# Shaping a minibinder for a C39 peptidase domain

The target is a cysteine peptidase family C39 domain-containing protein from Acinetobacter.

Target sequence: MSIKVKRIIQEDSTGCGLACVAMITNLTYSEVKKEAIKRSIIKPSKSFYTTSNNLIRLLSILDVQAKKGRAVKKWESIKSLSIVAINFREKSNTWHWVVYVPDTNIGYVLDPNKKIKTEKRVDLSRMALRSYIPIVV

The starting minibinder, 94 residues long: QETEEEEEFEELLNEVQDRLFDYADEKGLDEDEVEFNKMKFLSKLSDENDEEFSEALAAVLNRSPEKGYEAFMAAGRAPKGDAAYQIEKLKRLA

Co-folded model of the target and the binder:
């Protein structure tokens, strides 16, 4: 059975990674956050930023296999459902996580940021790529 | 043709990245610091510089994983504009 992915909005300002996991696992944001805290993936604190290893471990706990995070230069290199790091900010040493859904026509991004009004973003060139985590389906 | 070259570069970058993560894991070092430096590294390099840097770093890693790791971590802390200097340092270490 293929994973059906619907956009889920992050409920914490630093929770974009948790929201991406929620999209992939078809769980609520709250359910994923509680599991991540229970399993010591993240701390019960104000900051819920995640690394690639945090997300891979959390996905595994939730019975979804992911491959190692990969550096990437072009969206075209991403051939499968993935959690993608974009828009690195050097001052804060942070980046944004989104879900990318490849398609035969044009792939799209499900962005967990509530300020993004578009359900399926296709403005890929406006998102500065850094890396992706391929999901095994 | 351009797509093939970028795919080959992505493979090199990921091979180097994998070796750095493996070294950190083997030595009980913080793998999250490798990812943070990787993110900084990409923000400081142009497309041309990041290929040359990755090739030089791979050569250092081939001789000494420890020196390659130290050089990568140092490059992530370097001020902007030092790409050519960091590449030359790596070539001398190799």

The site includes a lysine-rich stretch from K68 to S77, a polar patch from T51 to N53, and a surface around F88, W95 and R130. The binder's first helix lies along the lysine-rich stretch, and its second spans the other two regions. Nothing here has been tested at the bench: structures and binding effects alike are computer predictions.

Each candidate is built from the best design so far and compared with it. Replacements are always in the binder.

## 1. E2L and F9L

What happens with leucine in the opening loop and in helix 1?

Result: Predicted affinity is higher, and both replacements are kept. E2 has no lasting contact, whereas L2 rests against the target's K74, E76 and S77. L9 meets the target's K73, as F9 did. Elsewhere, binder L13 reaches K73 and binder D18 gains a salt bridge to the target's K68. The added packing at position 2 is a plausible cause, though the replacements are not tested separately.

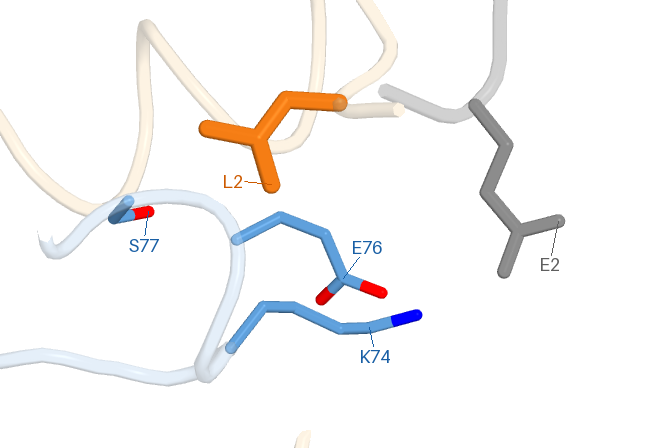
E2L beside the target's K74, E76 and S77, with the old binder laid onto the new pose, the old side chain gray, the new one orange and target residues blue. Dashes in these pictures mark polar contacts in a single prediction; the discussion ignores those that don't recur across predictions.

## 2. M39F and K40R

Can helix 2 take larger side chains beside the target's F88?

Result: The candidate is predicted to bind worse and is set aside. F39 keeps methionine's contacts with the target's F88, W95 and R130 and adds A85. K40 lay against F88, but R40 only grazes the target's F88, E90 and N93. A rigid ring may fit less comfortably than flexible methionine and disturb its neighbor.

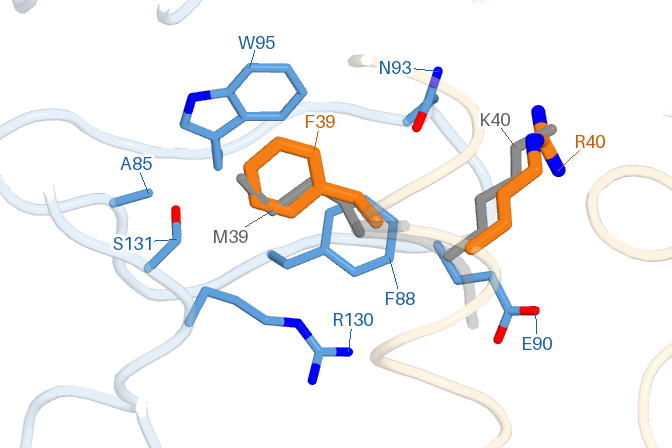
M39F and K40R near the target's A85, F88, E90, N93, W95 and R130.

## 3. E10D and L13E

What follows from shortening one acid in helix 1 and adding another?

Result: The modelled interaction gets far weaker. E10 normally packs against the target's V72 and K73 and hydrogen-bonds to S77 and the backbone of K73 and K74, while L13 leans on K73. The candidate has no reliable pose. Aspartate may fall short of those backbone groups, and glutamate at 13 gives up nonpolar packing.

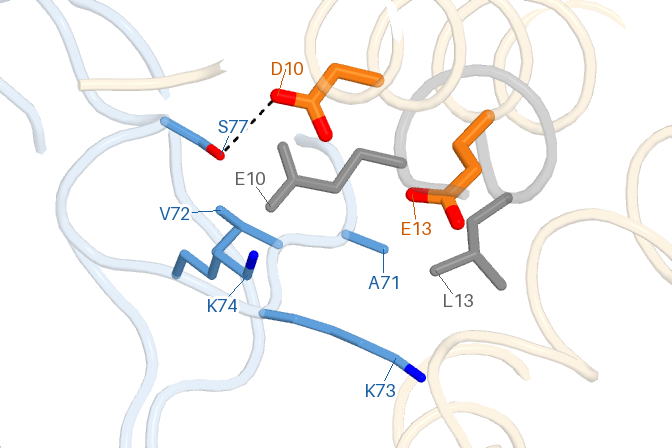
E10D and L13E by the target's A71, V72, K73, K74 and S77.

## 4. Q17H, D18E, K40V and S43W

How does the design respond to changes in both interface helices?

Result: Predicted affinity is much lower. H17 loses glutamine's hydrogen bond to the target's G69 backbone, and E18 loses aspartate's salt bridges to the target's K68 and R70. V40 still meets the target's F88, and W43 extends from F88 to E90 and R130. Binder E10 also loses its bond to the target's K74 backbone. The extra bulk apparently cannot repay the lost polar contacts.

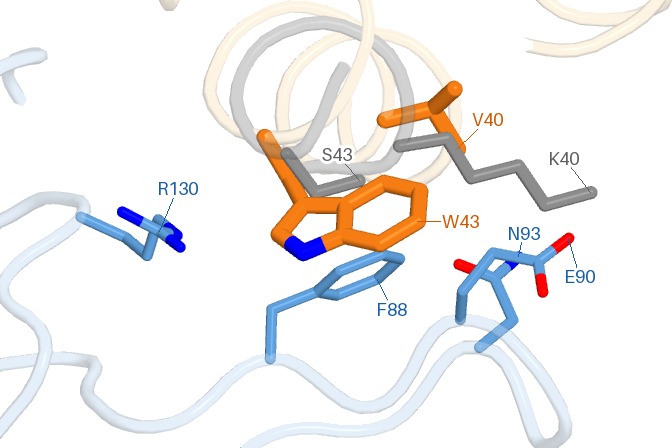
S43W and K40V against the target's F88, E90, N93 and R130.

## 5. E10V, D25E, D32N and M39F

What if two acids become neutral, another lengthens and position 39 turns aromatic?

Result: This candidate is predicted to bind far worse, and its placement is uncertain. Valine cannot make E10's side-chain hydrogen bonds, a likely cost. D25 had no persistent contact, D32 hydrogen-bonded to the target's T51, and M39F has already appeared in a setback. Their shares cannot be separated.

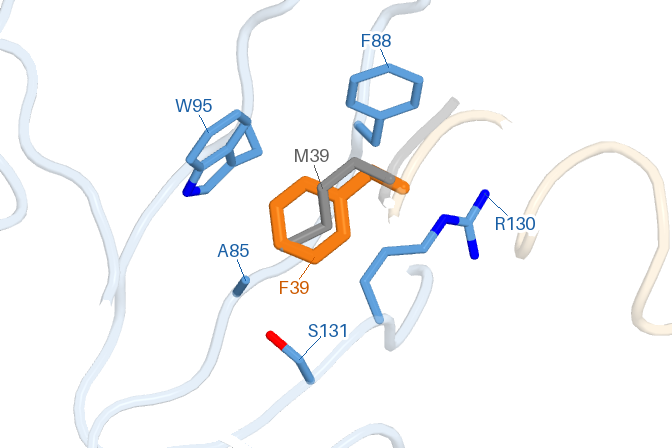
M39F among the target's A85, F88, W95, R130 and S131.

## 6. E10K and L13T

How does helix 1 fare with a reversed charge and a smaller neighbor?

Result: The pair is predicted to be very harmful, and no dependable pose emerges. Lysine cannot accept the backbone hydrogen bonds that E10 does, and it brings positive charge toward the target's K73 and K74. Threonine offers K73 less nonpolar surface than leucine. Either could contribute.

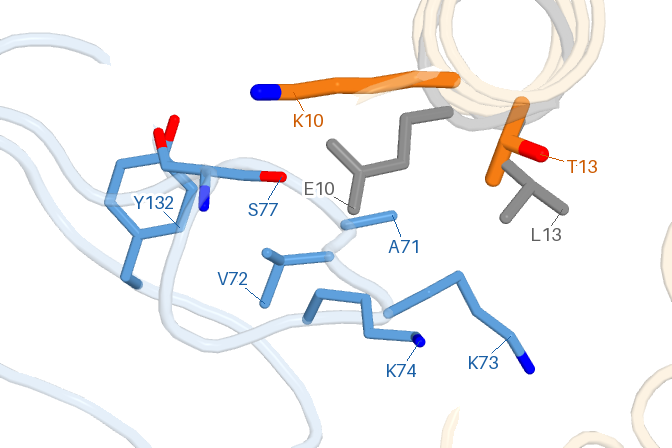
E10K and L13T, laid onto the earlier design's pose, near the target's A71, V72, K73, K74 and S77.

## 7. E10D and N14V

What does a shorter acid at 10 do alongside a nonpolar residue at 14?

Result: Predicted affinity falls sharply. D10 retains the hydrogen bond to the target's S77 but loses those to the K73 and K74 backbone. V14 touches the target's R70 but lacks asparagine's bond to the A71 backbone. Binder L9 and L13 leave K73, and binder Q17 loses its bond to the target's G69. Despite new packing on A71, this suggests that backbone hydrogen bonds hold helix 1 in register.

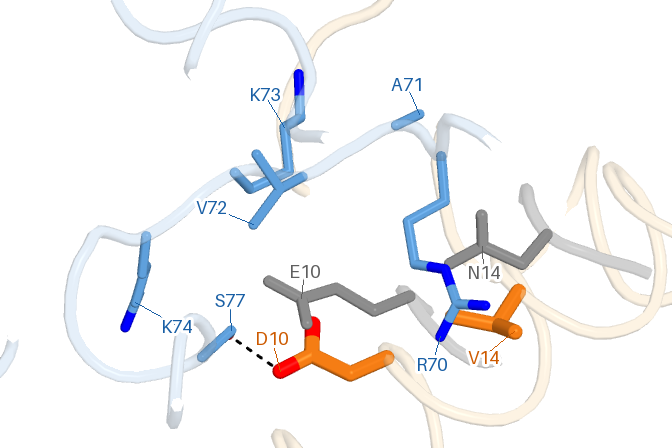
E10D and N14V along the target's R70 to K74 and S77.

## 8. L2F and D47E

What comes of enlarging two loop residues?

Result: The modelled interaction becomes much weaker. F2 keeps leucine's contacts with the target's K74 and S77 but misses E76. D47 formed a salt bridge with the target's K73, whereas E47 finds no regular partner. These modest changes do not fully explain so large a drop.

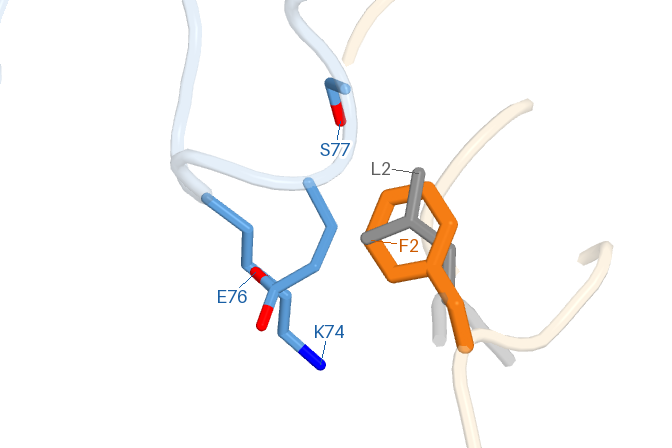
L2F next to the target's K74, E76 and S77.

## 9. E6D and K40R

What about two replacements that each preserve charge?

Result: The candidate is predicted to bind better and becomes the best design so far. D6 keeps the packing and salt bridge with the target's K74, and R40 lies against the target's F88 as lysine did. Binder L13 adds contact with the target's A71, but the contacts offer little explanation. K40R is evidently acceptable here, which casts more suspicion on M39F in candidate 2.

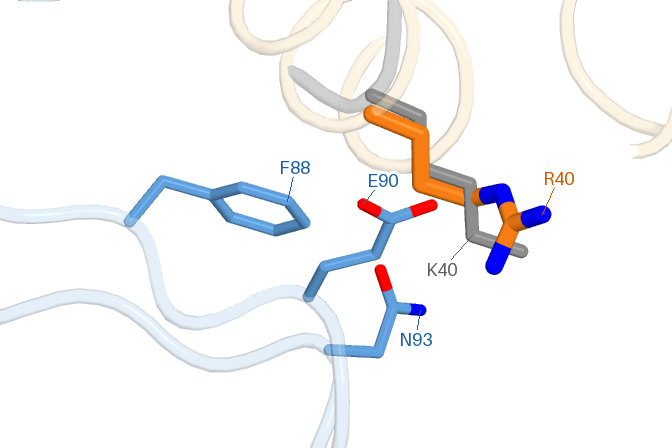
K40R beside the target's F88, E90 and N93.

## 10. N14A and M39F

What happens when position 14 shrinks and position 39 grows?

Result: Predicted affinity is far lower, with no trustworthy pose. Alanine lacks the amide that bonds N14 to the target's A71 backbone, and phenylalanine again displaces methionine from beside the target's F88, W95 and R130. Both helices may lose their fit.

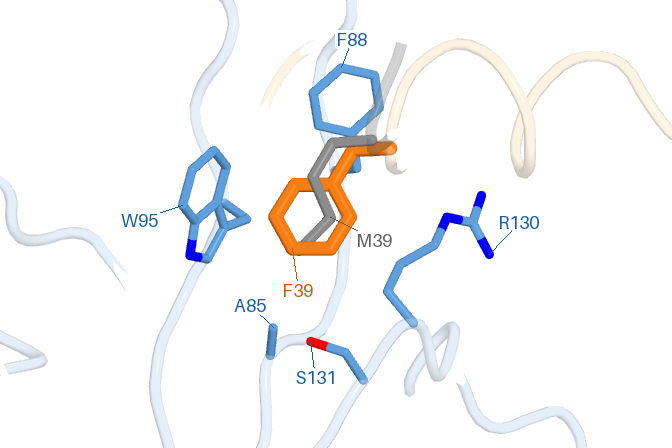
M39F facing the target's A85, F88, W95, R130 and S131.

## 11. E10D and N14A

Can helix 1 use shorter side chains at both 10 and 14?

Result: The combination is predicted to be severely harmful, and the binder cannot be placed with confidence. E10 and N14 normally hydrogen-bond to the target's backbone at A71, K73 and K74. As in candidate 7, aspartate probably lacks the reach, and a nonpolar side chain at 14 cannot supply the bond.

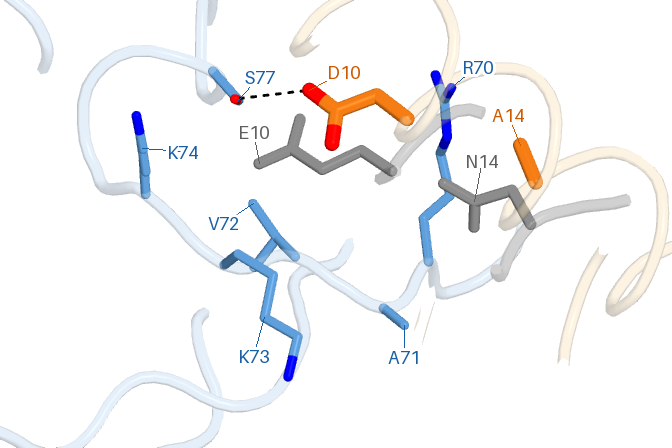
E10D and N14A by the target's R70 to K74 and S77.

## 12. L2D, Q17R, F36H and R40G

How do three polar substitutes and a glycine perform together?

Result: The candidate is predicted to bind much worse. D2 loses leucine's packing, and binder D6 loses its salt bridge to the target's K74. R17 preserves the bond to the target's G69 backbone, while H36 stays on the target's W95 and trades T51 for N93. G40 scarcely reaches the target's F88 and may loosen helix 2. The clearest losses lie around positions 2 and 40.

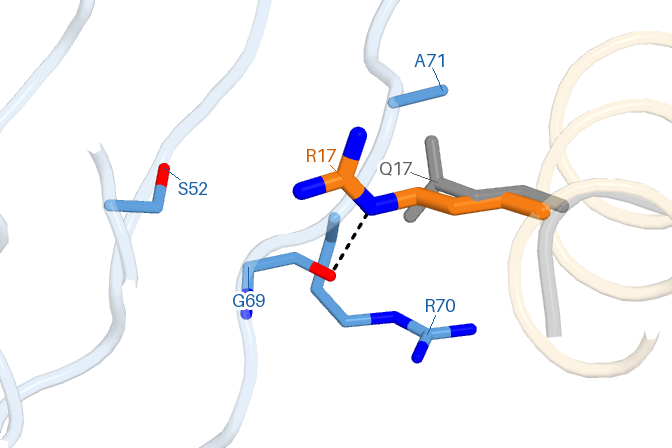
Q17R near the target's S52, G69, R70 and A71.

## 13. L9F, D18Y, D32N and L42E

What if two aromatics enter helix 1 and an acid moves along helix 2?

Result: The modelled interaction weakens greatly, leaving no credible pose. F9 restores the starting residue by the target's K73, which L42 only brushed. Tyrosine cannot form D18's salt bridges to the target's K68 and R70, and N32 removes a charge beside the target's T51. The lost bridges may matter, but no single cause is established.

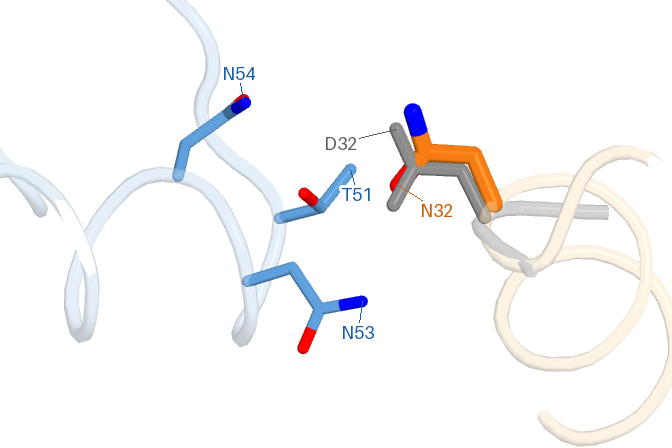
D32N, laid onto the earlier design's pose, near the target's T51, N53 and N54.

## 14. L2E, K38F, M39L and K44A

What follows when glutamate returns to position 2 and helix 2 becomes more nonpolar?

Result: Predicted affinity drops steeply. E2 has no stable contact, and binder D6 again loses its bridge to the target's K74. F38 gains packing on the target's A71, L39 keeps methionine's partners, and A44 gives up a faint contact with the target's E90. Together with candidate 12, this hints that leucine at 2 helps hold D6 in place.

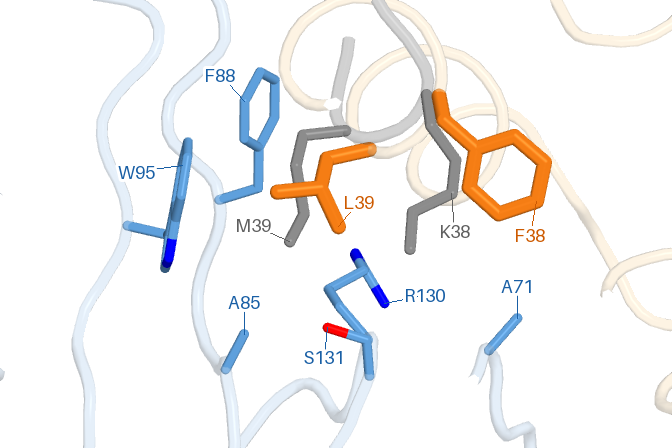
M39L and K38F with the target's A71, F88, W95, R130 and S131.

## 15. E10P, L13A, Q17W and R40N

What does remodelling the contact face of helix 1, along with position 40, achieve?

Result: This candidate is predicted to bind far worse and has no convincing pose. Proline removes E10's hydrogen-bonding group and may bend the helix. Alanine offers the target's A71 and K73 less than L13 does, tryptophan replaces the amide bonded to the target's G69, and asparagine shortens the reach toward the target's F88. Any of these could be costly.

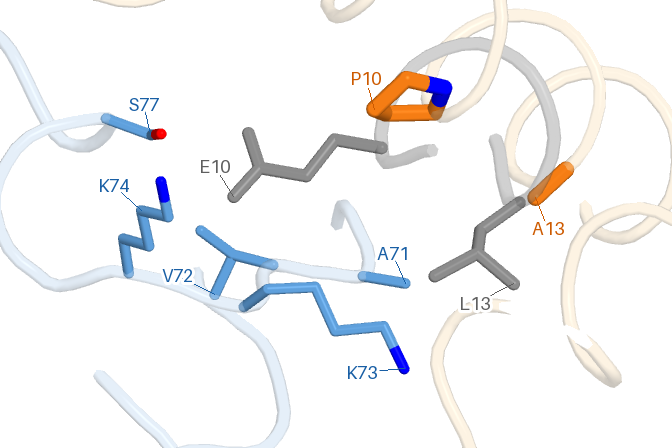
E10P and L13A beside the target's A71, V72, K73, K74 and S77.

## 16. L13Q and R40E

What happens with an amide at 13 and an acid at 40?

Result: Predicted affinity is much lower, and the pose is unresolved. Glutamine puts a polar group where L13 packed against the target's A71 and K73. Glutamate replaces arginine on the target's F88, close enough to its E90 that repulsion is plausible.

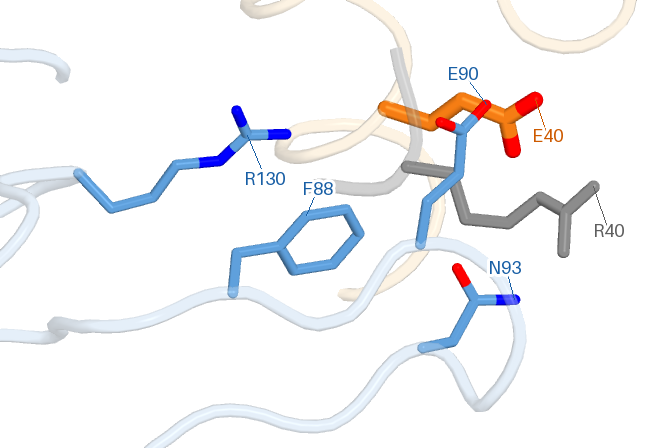
R40E near the target's F88, E90, N93 and R130.

## 17. Q1S, V16A, K38M and G76A

What do replacements away from the main contacts bring?

Result: The modelled interaction gets stronger, and all four are kept. S1 skims the target's K74 and E76 as glutamine did, A16 and M38 make no sustained contact, and binder A76 just brushes the target's E90. Binder F36 gains contact with the target's N93, while the binder's L13, E31 and D47 lose contacts with the target's A71, N53 and K73, respectively. The contacts do not explain the gain, although alanine in place of glycine may steady helix 4.

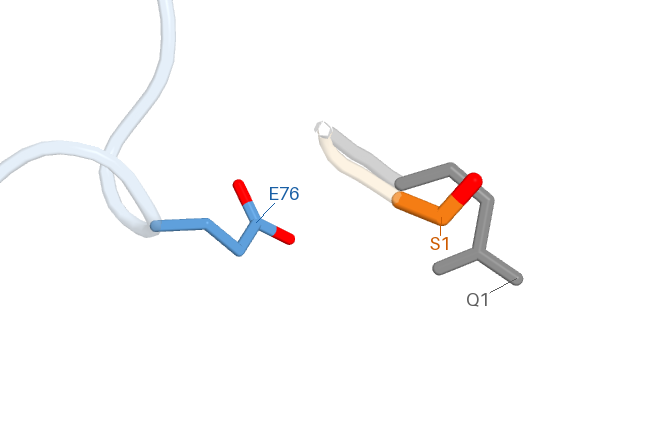
Q1S next to the target's E76.

## The final design

Candidate 17 is the best overall, carrying Q1S, E2L, E6D, F9L, V16A, K38M, K40R and G76A. It is predicted to bind far better than the start, with a confidently modelled interface.

Final sequence: SLTEEDEELEELLNEAQDRLFDYADEKGLDEDEVEFNMMRFLSKLSDENDEEFSEALAAVLNRSPEKGYEAFMAAARAPKGDAAYQIEKLKRLA

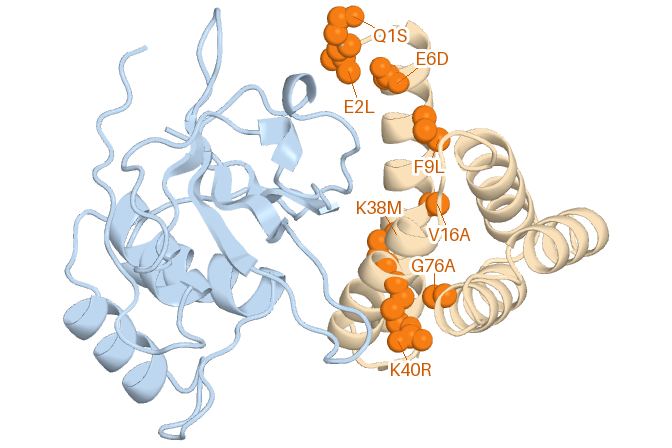
The whole final complex, with the target pale blue, the binder pale orange and side chains that differ from the start as orange spheres.

## What this target wants

Along the target's lysine-rich stretch, the predictions favor side chains that hydrogen-bond to its backbone: binder E10 to K73 and K74, N14 to A71, and Q17 to G69. Leucines at 2, 9 and 13 supply packing against K73 and K74, and the binder's D6, D18 and D50 pair with the target's K74, K68 and K73, respectively.

On helix 2, the favored design places M39 and F36 against the target's aromatic surface, and R40 and K44 beside its E90. Binder D32, E35 and S43 hydrogen-bond to the target's T51, S52 and R130, respectively.

The predictions argue against replacing the binder's E10, even with aspartate, removing the amide at 14, or making 13 small or polar. They also disfavor an acid at 2, phenylalanine at 39, and loss of positive charge at 40. Because every candidate combines replacements, these preferences are inferences, firmest where the same pattern recurs.